Q: The target is a DUF4890 domain-containing protein from a Flavobacteriaceae bacterium: MKITTMKKLLLMPILCFLNLSFSQQNNEKLNKIFNPEQEAILTTKQLSLRLDLTNLQEEKIITFLKSHLIEGEKIRQKRKKGISEDESFNLRVQFLDHQKLLQEKFKLILDENQYKEWRARQKLRNENSEKRRNRIKKR

The starting design is a 91-residue minibinder: DDDDDELVESLEVEFIVGDGRVSVVAFMFRNPKGYRMTARLFYYDPISDEDDVISLGESTSSSGARRAFFRLFQKALEEALLYIEDILEDE

Computed backbone of the complex, before any changes:
């Protein structure tokens, strides 16, 4: 079965759902499955499986991620609002600075091998994101 | 010019994809020259703290704007599903 065919089958139910929910677009909770505390815990447990975190490392990361995810979400929501070029630049800088805070905190909490492995995953994700972006540009 | 644009329609959908999420956001604006429509994709992965913002299309219309808006959004969702598939293959 071709990937394009399966995508069309999945798209039809989504379009029907969106039409039925059109009048509810102003819901601030529309994009949240879990609250920020729950997301911090789940993200930390996933990191623990990949990096073999200690219990103390998990506690420190959960505490940091609670606020980090909240502040990051504020930045992402502002970027969604269709803002001016100057605001877009400032929000991009804010997001990069926000990412830097995470890197600095993880460098303090994780040991050298854990940190290197986490950074290697970031690099892979960035490379994959660039490939995906380039694929869209070609279309 | 852009200050005269009035937001008249918006659509947003969010997909949970592995550890991350993908949102498709579309806007339709009205101005004295007609209608302007945009669609963008937003990606966030909390494990790597990565995000992306990608334009999925833009359009203008003087008539049939609502139909054109839904067609833009449909095409944007098709592109988003390809993007989601790529995320899943990368895992």

How does it sit?

A: All structures and outcomes here are computed, with no laboratory measurement behind them. The binder lays its strands against the target's helices and pushes the loop carrying I47 toward target W118 and R121. Acidic binder residues pair with target arginines and lysines, while the binder's helix runs past target R132, R135 and R139. Each round is compared with the reference, the best design so far.

Q: What do R40H and D86S do?

A: The pair ranks lower. In binder strand 3, R40 hydrogen-bonds to the backbone of target R79 and K80, whereas the shorter histidine finds no lasting partner. In the helix, S86 still touches target R132 but loses the salt bridge to R135. Either loss could matter.

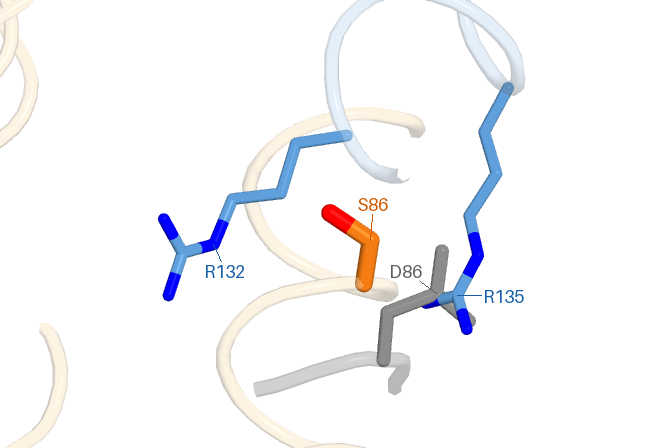
D86S beside target R132 and R135, with the old side chain gray, the new one orange and target residues blue. Here and below, any dashes link polar atoms that lie close in one sampled model; the text counts only contacts that most of the models share.

Q: And R40I with E91I?

A: This ranks far lower, with no reliable placement of the binder. Isoleucine can supply neither R40's side-chain hydrogen bonds nor the salt bridge from the binder's terminal E91 to target R125, though their separate effects are unknown.

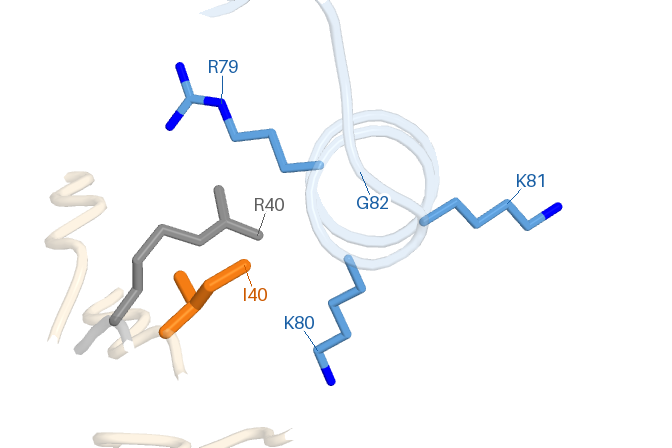
R40I with target R79, K80, K81 and G82.

Q: How about V13Y in strand 1?

A: The ranking is about level. The binder shifts, but neither valine nor tyrosine holds a steady contact with the target, so the ring seems to add little.

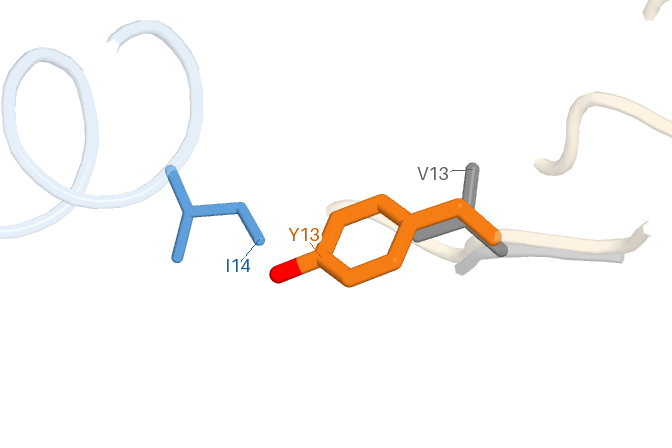
V13Y near target I14, with the old binder laid onto the new pose.

Q: What happens with D19N?

A: The score hardly changes. This loop position trades a salt bridge with target R50 for a hydrogen bond to target Q46, suggesting its charge is dispensable. Binder R40 also loses its hydrogen bonds, while other polar contacts form.

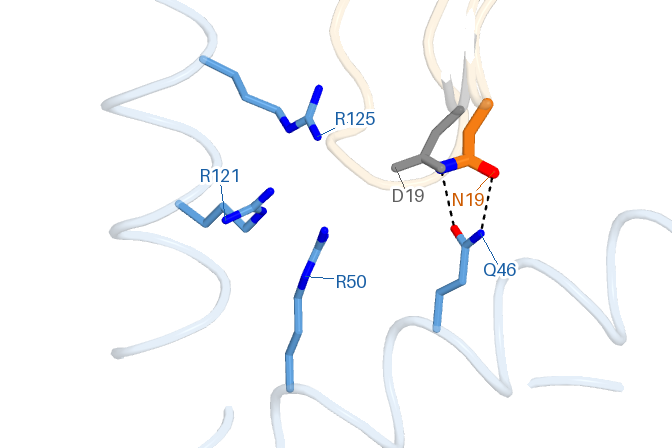
D19N among target Q46, R50, R121 and R125.

Q: And I47E in the loop between strands 3 and 4?

A: It ranks about the same. Isoleucine rests against target T43, Q46 and R121; glutamate instead forms salt bridges with target R50 and R121. Binder D19 loses its own bridge to R50, so gain and loss may cancel.

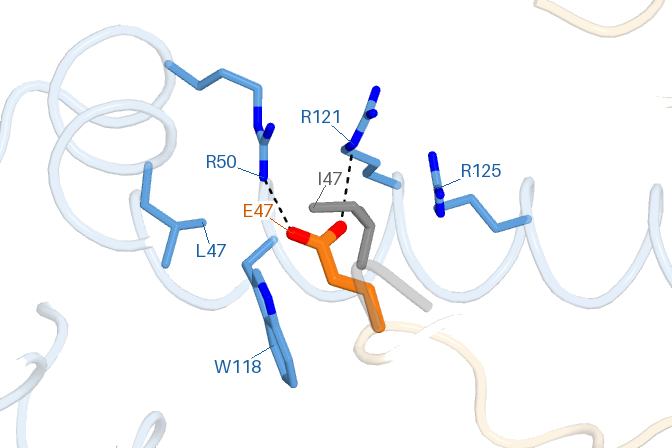
I47E with target L47, R50, W118, R121 and R125, the old binder laid onto the new pose.

Q: What about D19A with E85Q?

A: The pair is superior by the score and becomes the reference. A19 gives up target R50 and only grazes Q46, while Q85 in the helix lets go of target K7. Losing salt bridges doesn't explain a gain, and neither substitution can be credited alone.

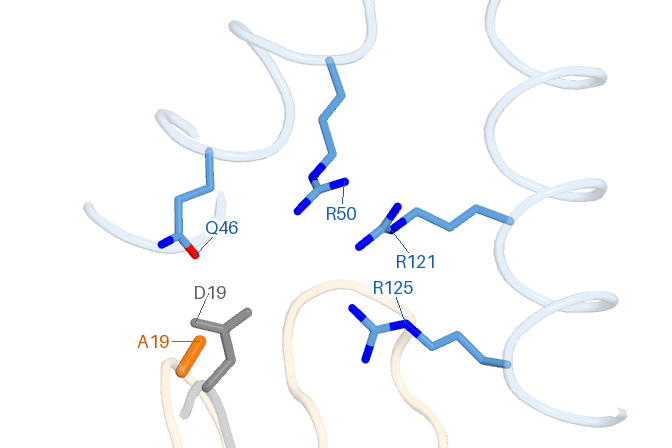
D19A near target Q46, R50, R121 and R125.

Q: How do P46L and E50V fare?

A: Together they rank lower. Loop position 46 moves from target T43 to L69 and G72, and its backbone hydrogen-bonds to Q99. In strand 4, V50 leans on target R125, replacing E50's hydrogen bond to Q122. The binder shifts and its R40 loses its hydrogen bonds, but the cause remains unclear.

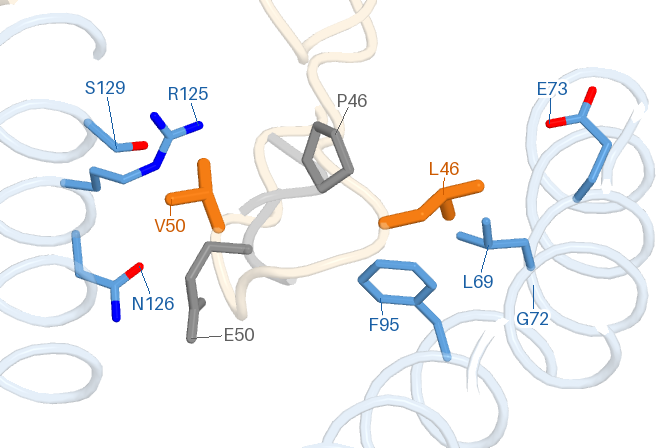
P46L and E50V with target L69, G72, F95, R125 and N126.

Q: And R21N with Y83E?

A: They are far inferior by the score, leaving no dependable pose. In strand 2, R21 pairs with target E73, albeit near the like-charged R76. In the helix, Y83 lies against target R132 and hydrogen-bonds to it. Losing the arginine's charge or the tyrosine's broad ring could be responsible.

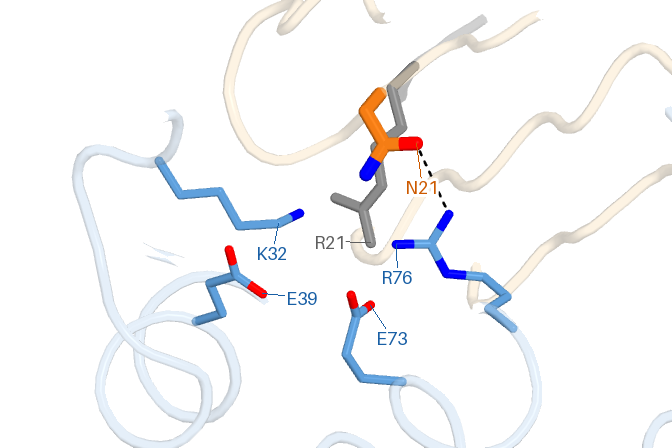
R21N with target K32, E39, E73 and R76.

Q: What do D45Y and S48L give?

A: A design that ranks lower. At the end of strand 3, Y45 touches target R125 without aspartate's salt bridge. In the loop, L48 spreads across target W118, R121, Q122 and R125, but serine's backbone hydrogen bond to Q122 is gone. Added bulk apparently fails to replace those polar links.

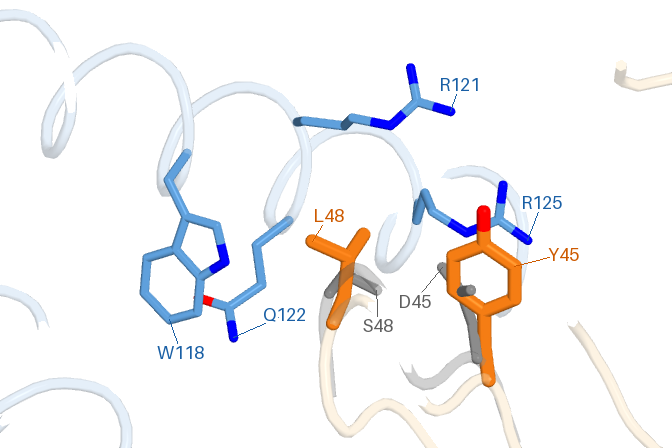
D45Y and S48L against target W118, R121, Q122 and R125.

Q: What about E79I in the helix?

A: It is inferior by the score. A salt bridge to target R139 gives way to nonpolar contact with I136. As the pose shifts, binder I54 loses that same I136 and Y83 loses its hydrogen bond to target R132. The acid probably helps position the helix.

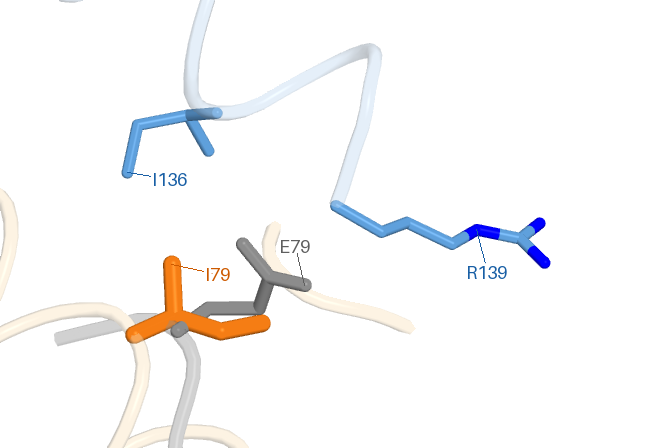
E79I beside target I136 and R139.

Q: What if I47E and E50V are combined?

A: The combination ranks higher and is carried forward. In place of isoleucine's contacts with target T43, Q46 and R50, E47 forms salt bridges with R50 and R121, plus a backbone hydrogen bond to W118. V50 trades the hydrogen bond to target Q122 for packing against R125 and N126. With D19 gone, E47 may face less competition for R50, but this round doesn't separate the substitutions.

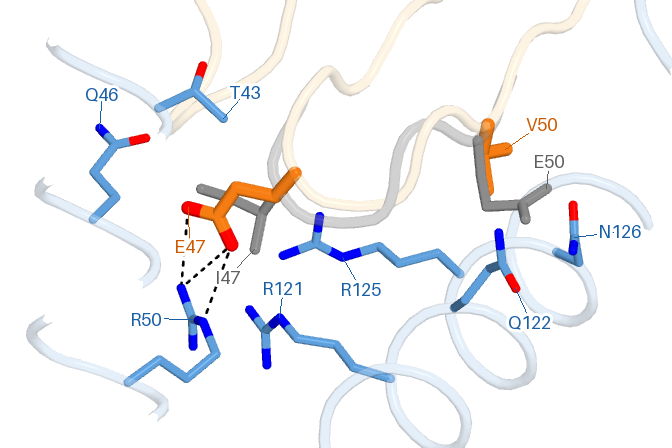
I47E and E50V with target R50, R121, Q122, R125 and N126.

Q: And D49Y with D51E in strand 4?

A: That ranks lower. Y49 keeps contact with target L102 and a backbone hydrogen bond to Q99, but loses aspartate's bond to H68. E51 reaches target R76 and F95 and pairs with R79, which D51 only brushes. The lost histidine bond may contribute, as may contacts lost along binder strand 1.

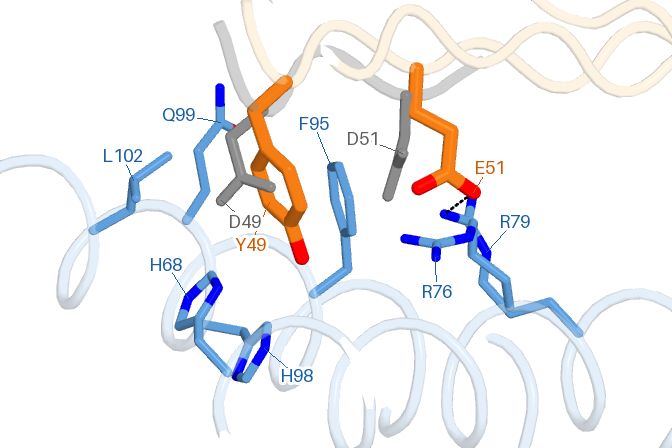
D49Y and D51E with target H68, R76, R79, F95, Q99 and L102.

Q: How do E9L and E78D compare?

A: They rank roughly level with the reference. Position 9 in strand 1 only skims the target around Q24, before and after. In the helix, the shorter D78 loses glutamate's contact with target L15. Both positions look peripheral.

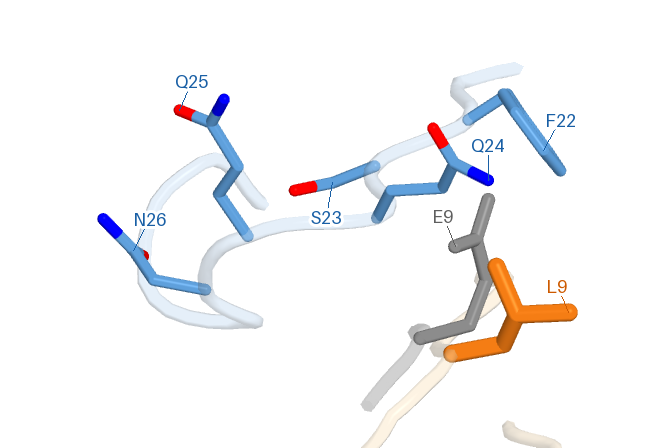
E9L near target S23, Q24, Q25 and N26.

Q: What does D90E do near the helix's end?

A: It ranks higher, giving a new reference. Aspartate touches target N128 and bridges to R132 and R135. Glutamate gives up R135 but keeps the rest and also lies along R132, while binder L56 meets target I136. The extra methylene may allow a snugger fit.

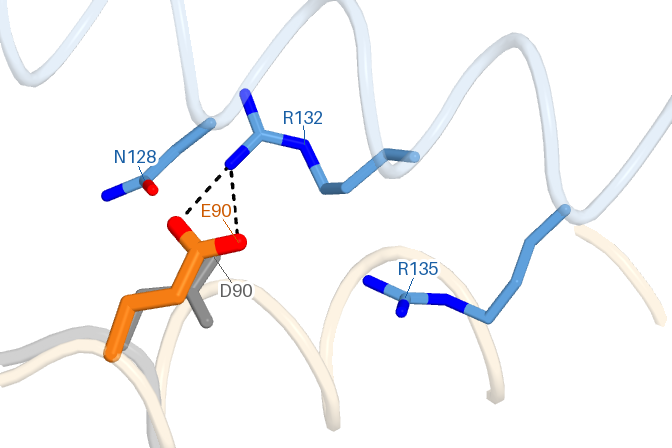
D90E with target N128, R132 and R135.

Q: And E47M?

A: The score marks it as inferior. Methionine settles against target T43, L65 and F106, abandoning the salt bridge to R50 and the backbone hydrogen bond to W118. Despite new backbone bonds to target Q122 and R125, the shifted loop seems less well suited, although isoleucine and glutamate rank alike in round 5.

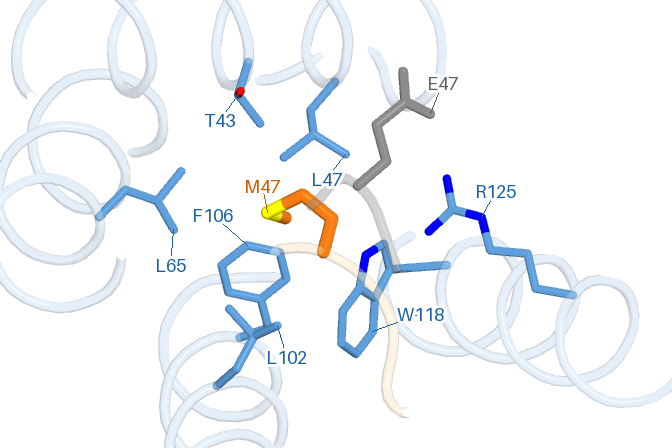
E47M with target T43, L65, F106, W118 and R125.

Q: What about P46L alone?

A: It ranks higher and is kept. Proline touches target T43; leucine reaches L69, a good nonpolar match. Binder Y44 moves from that leucine to target F95, and binder R21 leaves target E73 and the like-charged R76. Since P46L with E50V ranks lower in round 7, its value probably depends on the surrounding design, perhaps on E47.

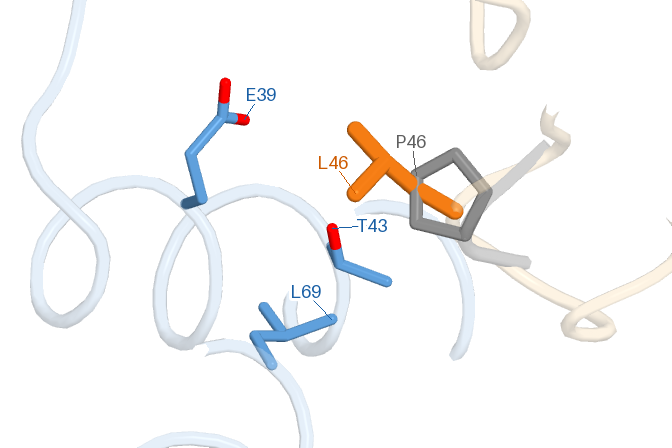
P46L near target E39, T43 and L69.

Q: Which design is best overall?

A: This one, carrying D19A, P46L, I47E, E50V, E85Q and D90E, ranks far higher than the start and has a confidently predicted interface: DDDDDELVESLEVEFIVGAGRVSVVAFMFRNPKGYRMTARLFYYDLESDVDDVISLGESTSSSGARRAFFRLFQKALEEALLYIQDILEEE

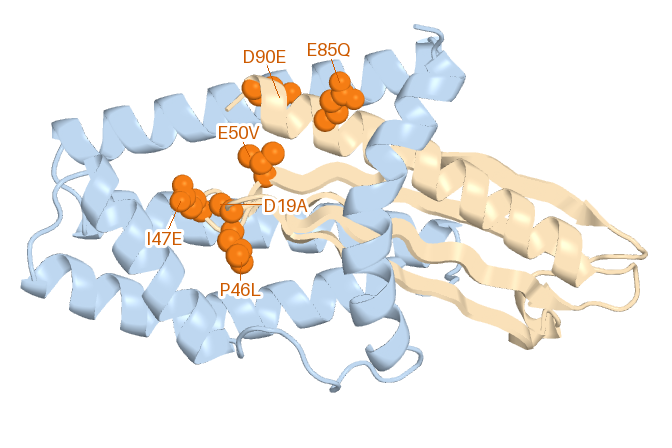
The final complex, with the target pale blue, the binder pale orange and side chains that differ from the start as orange spheres.

Q: What does this target want from a binder?

A: The predictions favor well-placed acids facing its arginines: binder E47 at R50 and R121, E79 at R139, and the longer E90 at R132. Between these, they favor nonpolar contacts, with binder L46 against target L69 and V50 along R125 and N126, though both depend on context. They also support keeping binder R21, R40, D45, S48, D49, Y83, D86 and E91, with less certainty because each is changed only in a pair.

Not every salt bridge is needed, as binder positions 19 and 85 show. What the predictions disfavor is trading polar anchors for hydrophobic bulk at positions 47 and 79, and probably at 45, 48 and 49.